The target is a phage tail protein from Pseudomonas sp. 8Z, possibly a single domain of it.

Target sequence: MTMFYDAVTGFFHDYSRPGFAEVSHERWVELMGASGRGNVIIPDSNGVPTEVAPSKPVLNCDQVRWMRLEAYRIESDPLKLEAEHDALVSGGVPDYTAWLAKVEEIKLRFPLPQT

Starting minibinder: NRLRRSSGRMSRRNVREFRRLARQLRRGIRRRDLRAIERVLRRIRAIGDENLDEYYEVMLEFVETIRRHPYDTQMYENFLAFLELVERIVLRMQ

Co-folded model of the target and the binder:
């Protein structure tokens, strides 16, 4: 089934209107996998949908900190708790290597704005 | 080479089952409940209809993207938009 791309809204439709770009079924399915490849869909100069690497959004400091806090809670905090639990079981000192590596990865993924 | 020549038609039973599961999938997406989404996707795969294979693969890509970027709510909205179009396509395959 042929799809139609509205370059103004960024949506695909199963109906045509003036200004929509015609998209084959196969191309539409390919484009719908763009997020799995880490990419986004934008129109070219003719309004035809293309797959490109995303421009990173400009986030303010509070937004970045909020995203980091959620990532710490889900991704790094369990590693810290696991290290502390393992040390209690073994009678040794916690090995925080995995936790600290994850925290650094999160900071690189959500960098604070420089200005 | 000619194995997929007759694709584009689904039995009424398979269409009804997909539509039932799509409602559950939409609910899971709106609630951002990734475990519910994964359960429903396994049931969609279990229908065993080849016409759904390409859409199932795209749905898996959405799930993997959500796993990598759980705070990016745009991926859930993109998933809902995709699902809406797939539901319309499936209705035409009867």
């Amino acid at each position: 089934m042929t799809m139609f791309y509205d370059a103004v809204t960024g949506f695909f439709h199963d109906y045509s209107r003036p200004g929509f770009a015609e998209v084959s079924h196969e191309r539409w399915v390919e484009l719908m996998g763009a997020s799995g490849r880490g990419n986004v869909i934008i129109p070219d100069s003719n309004g035809v949908p293309t797959e490109v690497a995303p421009s990173k959004p400009v986030l303010n400091c509070d937004q970045v900190r909020w995203m980091r806090l959620e990532a710490y809670r889900i991704e790094s905090d369990p590693l810290k708790l696991e290290a502390e639990h393992d040390a209690l079981v073994s009678g040794g000192v916690p090995d925080y290597t995995a936790w600290l590596a994850k925290v650094e990865e999160i900071k690189l993924r959500f960098p604070l704005p420089q200005t | 080479n000619r194995l997929r020549r007759s694709s584009g038609r689904m039995s009424r039973r398979n269409v009804r089952e997909f539509r039932r599961l799509a409602r559950q999938l939409r609910r899971g997406i709106r609630r951002r409940d990734l475990r519910a989404i994964e359960r429903v996707l396994r049931r969609i795969r279990a229908i065993g209809d080849e016409n759904l294979d390409e859409y199932y693969e795209v749905m898996l890509e959405f799930v993997e993207t959500i796993r990598r970027h759980p705070y990016d709510t745009q991926m859930y909205e993109n998933f809902l938009a995709f699902l809406e179009l797939v539901e319309r396509i499936v209705l035409r395959m009867q």

All structures here are computed, and every verdict on binding comes from a prediction of the interface, not from a measurement.

With Arg45→Lys, the binder is predicted to bind about as tightly as the starting design. Position 45, in the binder's second helix, makes no lasting contact with the target as either residue, and the positive charge is preserved. The change is not kept.

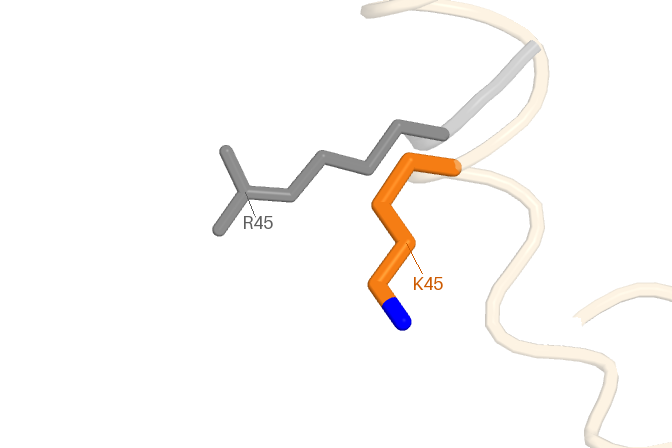
Arg45→Lys, with no target residue near enough to draw; close-ups show the old side chain in gray, the new in orange and target residues in blue. Each close-up shows one of several predicted models, with close polar atoms joined by dashes; only those that persist from model to model count as bonds in the text.

Given Phe62→Tyr + Val86→Ile + Arg88→Phe, predicted binding drops sharply. In the starting design, Phe62 in the third helix grazes the target's Met32 and Ser35, while in the fourth helix Val86 brushes the target's Trp28 and Arg88 forms a salt bridge with its Asp14. The variant cannot be placed reliably on the target. Phenylalanine cannot form that salt bridge, but any of the three changes could be responsible.

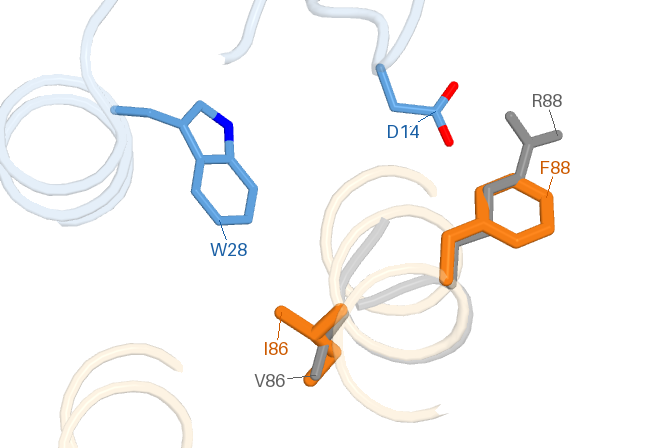
Arg88→Phe and Val86→Ile, overlaid on the earlier pose, with target Asp14 and Trp28.

Provided Tyr55→Lys is present, the binder's hold is expected to loosen greatly. Tyr55, in the third helix, both rests against the target's His25 and hydrogen-bonds to it. Lysine leaves no dependable binding mode, which suggests that the histidine needs the flat ring and hydroxyl that tyrosine offers together.

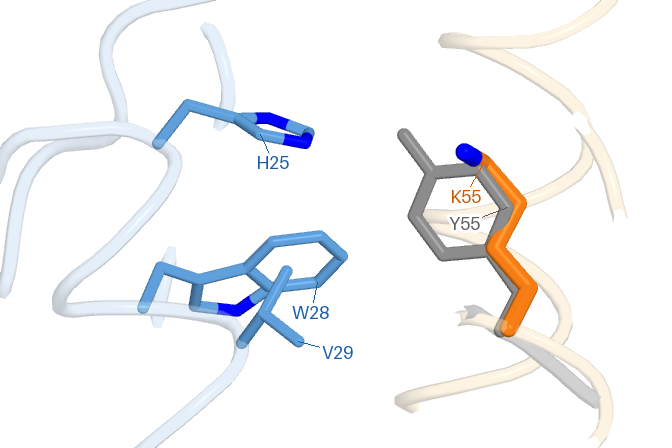
Tyr55→Lys, overlaid on the earlier pose, with target His25, Trp28 and Val29.

The computed effect of Phe82→Glu on binding is strongly unfavorable. Phe82, in the fourth helix, lies against Trp28 and Met32 on a target helix, and glutamate gives no convincing complex. This greasy patch probably depends on the fit of the phenyl ring, and a carboxylate is costly to bury there.

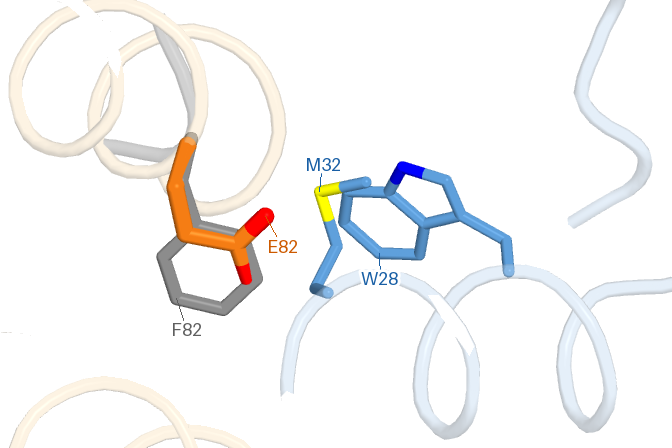
Phe82→Glu, overlaid on the earlier pose, with target Trp28 and Met32.

Predicted affinity after Glu54→Asp + Tyr55→Glu + Val58→Ala stands far below that of the best design so far, still the starting one. All three sit in the third helix. Glu54 hydrogen-bonds to the target's His25 and leans on its Val29, Tyr55 shares His25, and Val58 covers the target's Met32. Each replacement is smaller and plausibly falls short of its partner, but the variant's position is too uncertain to divide the blame.

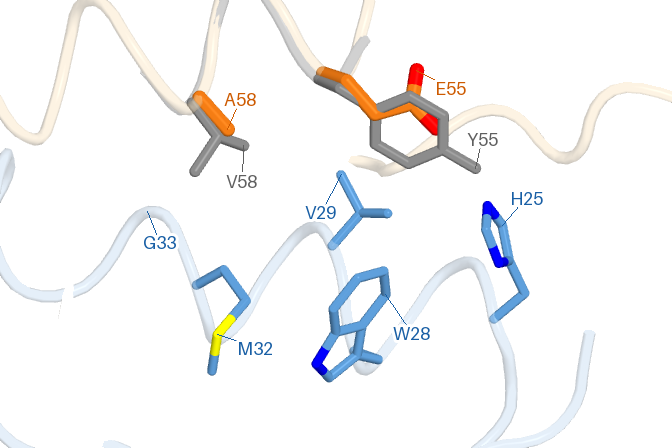
Tyr55→Glu and Val58→Ala, overlaid on the earlier pose, with target His25, Val29 and Met32.

After Phe82→Trp, modelled binding deteriorates severely. Tryptophan is aromatic like the phenylalanine that meets the target's Trp28 and Met32, yet no reliable complex emerges. Aromatic character alone is evidently not enough, and the larger double ring may not fit.

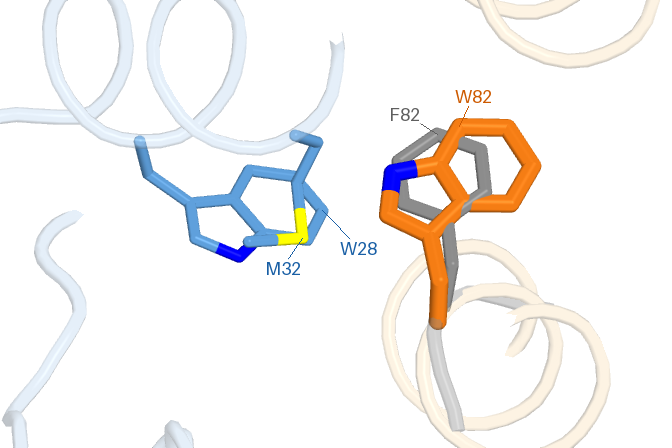
Phe82→Trp, overlaid on the earlier pose, with target Trp28 and Met32.

With Tyr55→Thr + Glu61→Thr + Tyr71→Lys, the binder is predicted to bind much less tightly. Besides Tyr55 at the target's His25, this replaces Glu61, which lies over the target's Gly36, and Tyr71, which reaches the target's Ile74 from the loop after the third helix. The variant has no well-defined placement. Losing Tyr55 might suffice, so little is learned about the other two positions.

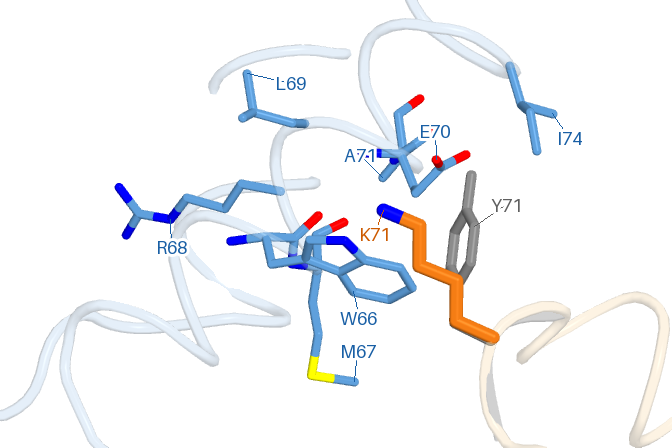
Tyr71→Lys, overlaid on the earlier pose, with target residues including Met67, Glu70 and Ile74.

Given Tyr55→Glu alone, computed binding falls steeply. Glutamate could in principle hydrogen-bond to the target's His25, but the binder finds no dependable way to dock. With both charges now faring badly, the tyrosine ring seems to supply something that a flexible polar side chain cannot.

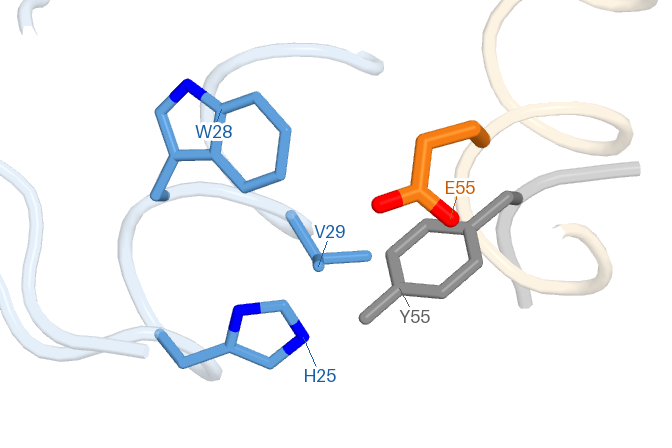
Tyr55→Glu, with target His25, Trp28 and Val29.

Provided Val58→Thr + Phe82→Lys + Leu85→Lys are present, the predicted hold weakens drastically. Val58 and Phe82 share the target's Met32, and Leu85, in the fourth helix, nestles among its Met3, Phe12, His13, Asp14 and Trp28. No credible complex remains. Putting a hydroxyl and two charges on this largely nonpolar surface is the likely cause, though their effects cannot be separated.

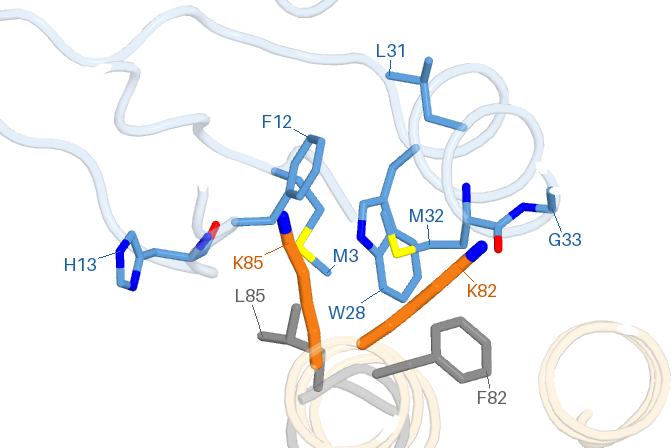
Leu85→Lys and Phe82→Lys, overlaid on the earlier pose, with target residues including Met3, Phe12, Trp28 and Met32.

The predicted effect of Asn1→Ser + Gly28→Ala + Leu85→Val is strongly favorable. Binder positions 1, at the chain's start, and 28, in the first helix, have no lasting target contact before or after. Val85 keeps only the target's Trp28 from among leucine's partners. Elsewhere, Glu61 gains packing and a salt bridge with the target's Arg37, and Val58 reaches its Gly33, while Thr65 loses the target's Ser35 and Ile89 loses its Met3.

Alanine favors helices more than glycine does and may steady the binder, but no single change can be credited. All three are carried forward, making this the best design so far.

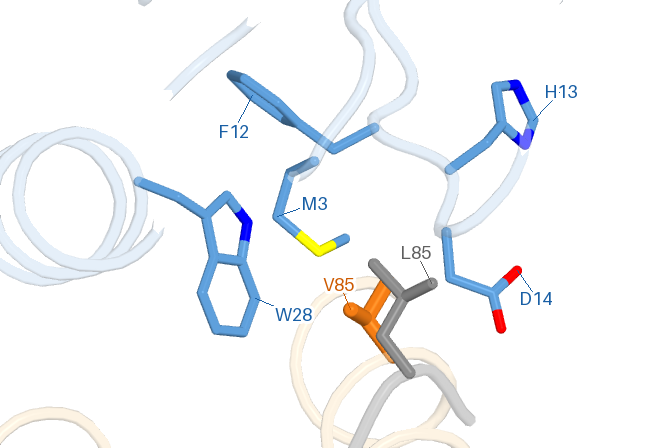
Leu85→Val, with target Met3, Phe12, His13, Asp14 and Trp28.

Computed affinity after Phe62→Leu lies far below that of the best design so far. In that design, Phe62 rests on the target's Ser35 and Gly36, and with leucine the docking becomes uncertain. Such small residues leave the target's backbone exposed, and a flat phenyl ring may cover it better than a branched chain.

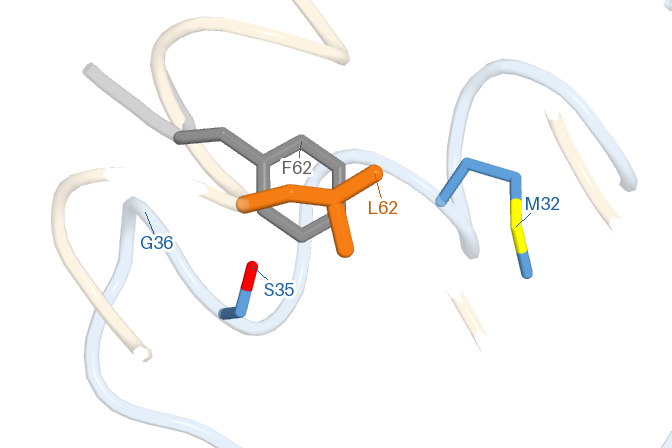
Phe62→Leu, with target Met32, Ser35 and Gly36.

After Phe82→Leu, predicted binding worsens greatly. Leucine keeps the position nonpolar opposite the target's Trp28 and Met32, but yields no trustworthy complex. Together with the tryptophan result, this points to a need for phenylalanine's particular size and shape.

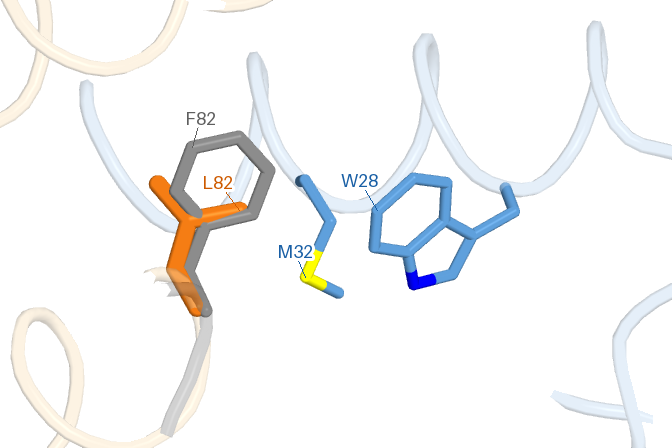
Phe82→Leu, overlaid on the earlier pose, with target Trp28 and Met32.

With Phe62→Leu + Ile89→Met + Arg92→Gly, the binder is expected to bind far less tightly. Toward the end of the fourth helix, Ile89 contacts the target's Met1 and Trp28, while Arg92 lies along Met1 and pairs with the target's Asp14. The variant settles into no clear position. Glycine gives up that salt bridge, but Phe62→Leu is already very damaging alone, so the cost of the other changes is unknown.

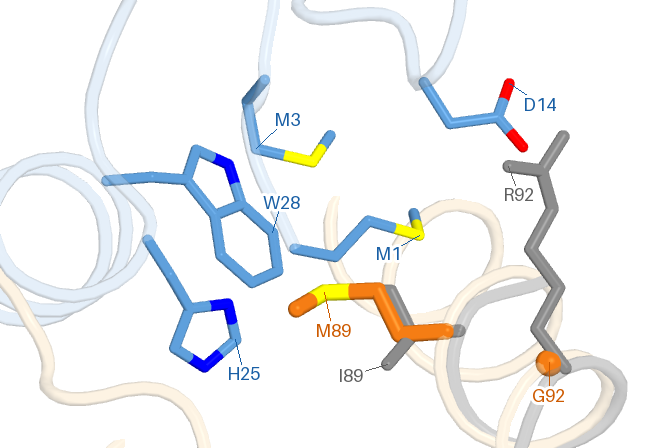
Ile89→Met and Arg92→Gly, overlaid on the earlier pose, with target residues including Met1, Asp14 and Trp28.

Given Tyr71→Leu, modelled binding drops a long way. In the best design so far, this loop tyrosine touches the target's Met67 and Phe110, and leucine leaves the complex poorly defined. Methionine and phenylalanine are good partners for an aromatic ring, which may explain the preference, although Tyr71's partners differ from one design to another.

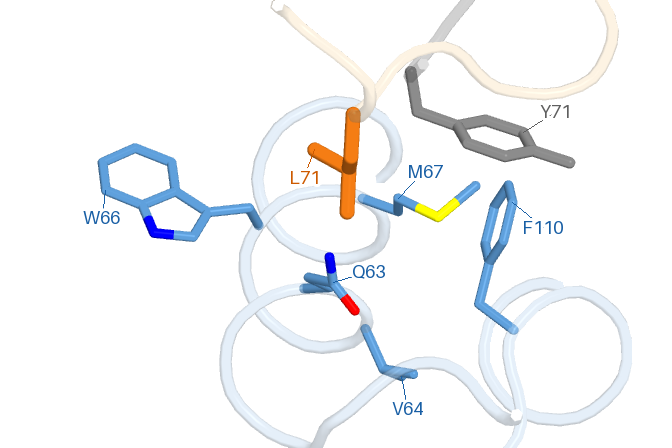
Tyr71→Leu, with target residues including Trp66, Met67 and Phe110.

Provided Val40→Thr is present, the binder's hold is predicted to tighten. Position 40, in the second helix, has no lasting target contact with either side chain. Threonine is close to valine in shape, with a hydroxyl replacing a methyl, and the contacts do not explain the gain. The change joins the best design so far.

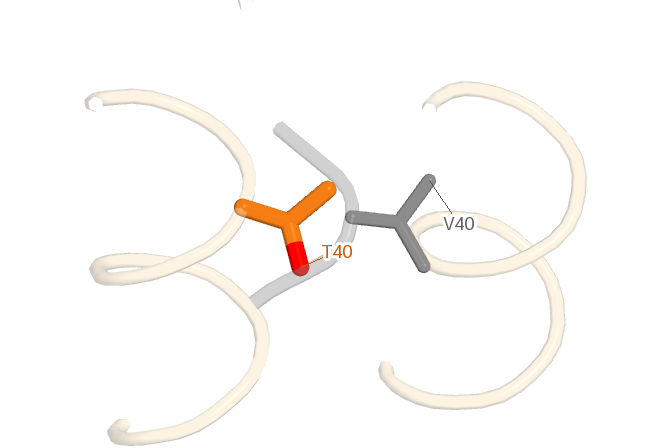
Val40→Thr, with no target residue near enough to draw.

The computed effect of Glu61→Asp + Phe62→Gln + Tyr71→Glu is highly unfavorable. Before the changes, Glu61 forms its salt bridge with the target's Arg37, Phe62 covers the target's Ser35 and Gly36, and Tyr71 only skims its Arg109 and Phe110. Afterwards the binder cannot be positioned with confidence. Aspartate keeps the charge with less reach, but two aromatic rings disappear as well, and either loss could account for the result.

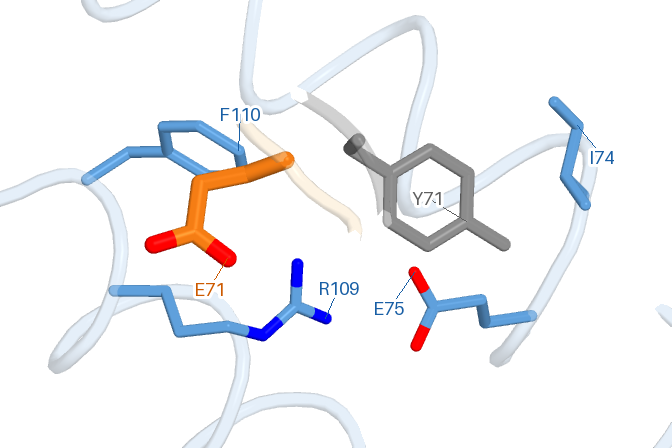
Tyr71→Glu, overlaid on the earlier pose, with target Ile74, Glu75, Arg109 and Phe110.

Predicted affinity after Phe62→Asn stands well below that of the best design so far, and by a large margin. A small amide replaces the ring over the target's Ser35 and Gly36, and no reliable binding mode is found. As with leucine, the likely loss is a broad, flat, nonpolar face.

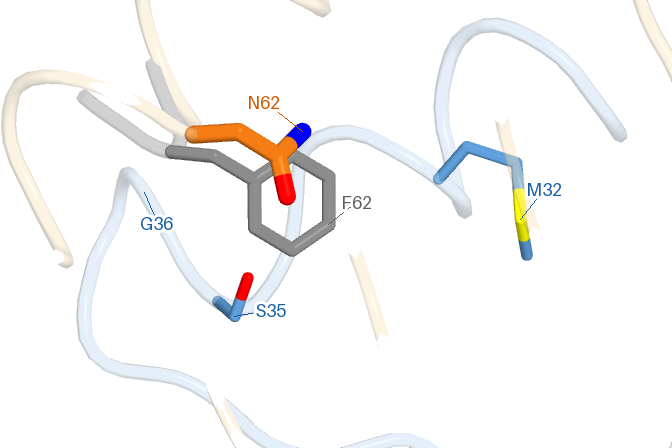
Phe62→Asn, with target Met32, Ser35 and Gly36.

After Phe82→Asn, computed binding deteriorates sharply. Asparagine is smaller and polar, a poor match for the target's Trp28 and Met32, and the complex is again unresolved. Since it carries no charge, this supports the view that losing the phenyl ring's fit matters in itself.

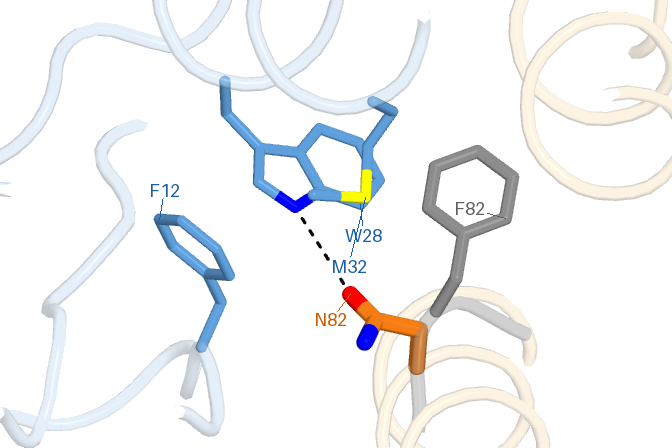
Phe82→Asn, with target Phe12, Trp28 and Met32.

With Val85→Leu, the binder is predicted to bind more tightly. Valine reaches only the target's Trp28, whereas the restored leucine also meets its Met3, Phe12 and His13, and the binder's Ile89 regains Met3. The longer side chain probably fills this hollow more completely, and it is kept. The result suggests that the earlier gain from Asn1→Ser + Gly28→Ala + Leu85→Val came despite the valine.

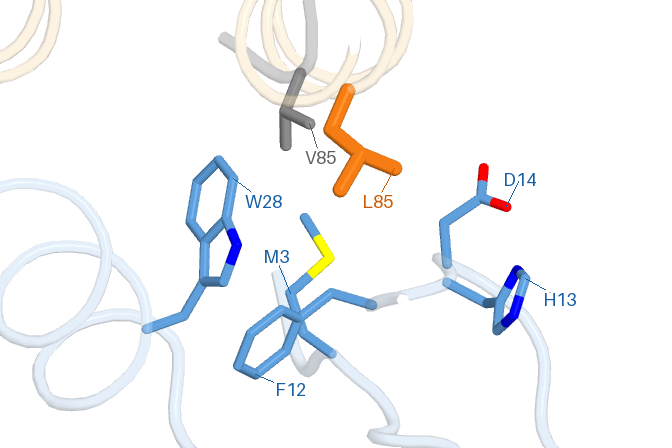
Val85→Leu, with target Met3, Phe12, His13, Asp14 and Trp28.

This last design is the best overall, with a confidently modelled interface and far stronger predicted binding than the start. It differs from the start by Asn1→Ser + Gly28→Ala + Val40→Thr, none of which makes lasting contact with the target.

Final sequence: SRLRRSSGRMSRRNVREFRRLARQLRRAIRRRDLRAIERTLRRIRAIGDENLDEYYEVMLEFVETIRRHPYDTQMYENFLAFLELVERIVLRMQ

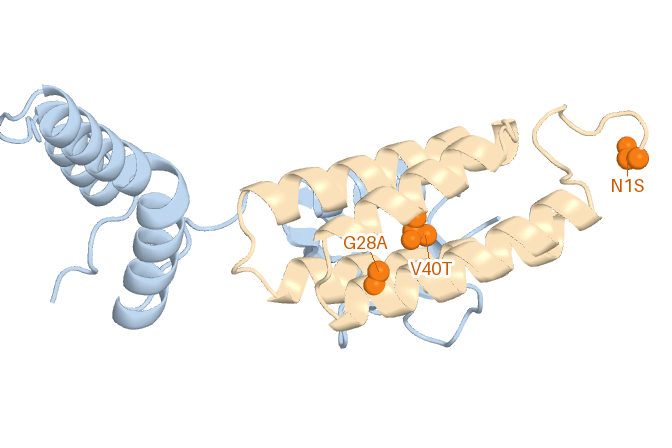
The final complex, with the target in pale blue, the binder in pale orange and side chains that differ from the start as orange spheres.

Against this target, the predictions favor a binder whose third and fourth helices bring closely fitted nonpolar side chains to the surface around the target's Trp28 and Met32. Single changes support phenylalanine at binder position 82 for that pair, phenylalanine at 62 over the target's Ser35 and Gly36, tyrosine at 55 for its His25, and tyrosine at 71 near its Met67. At 85, leucine is preferred to valine for reaching the target's Met3, Phe12 and His13.

Other contacts appear in the final model but are not tested singly. The binder's Val58, Met75 and Ile89 extend the packing, Glu54 hydrogen-bonds to the target's His25, and Thr65 to the backbone of its Gly36. Salt bridges join the binder's Glu61 to the target's Arg37, and the binder's Arg88 and Arg92 to the target's Asp14.

The predictions disfavor charged or small polar residues in place of the interface aromatics, and even mild swaps such as leucine at 62, 71 or 82, or tryptophan at 82. They favor keeping those rings intact and seeking further gains at positions away from the target.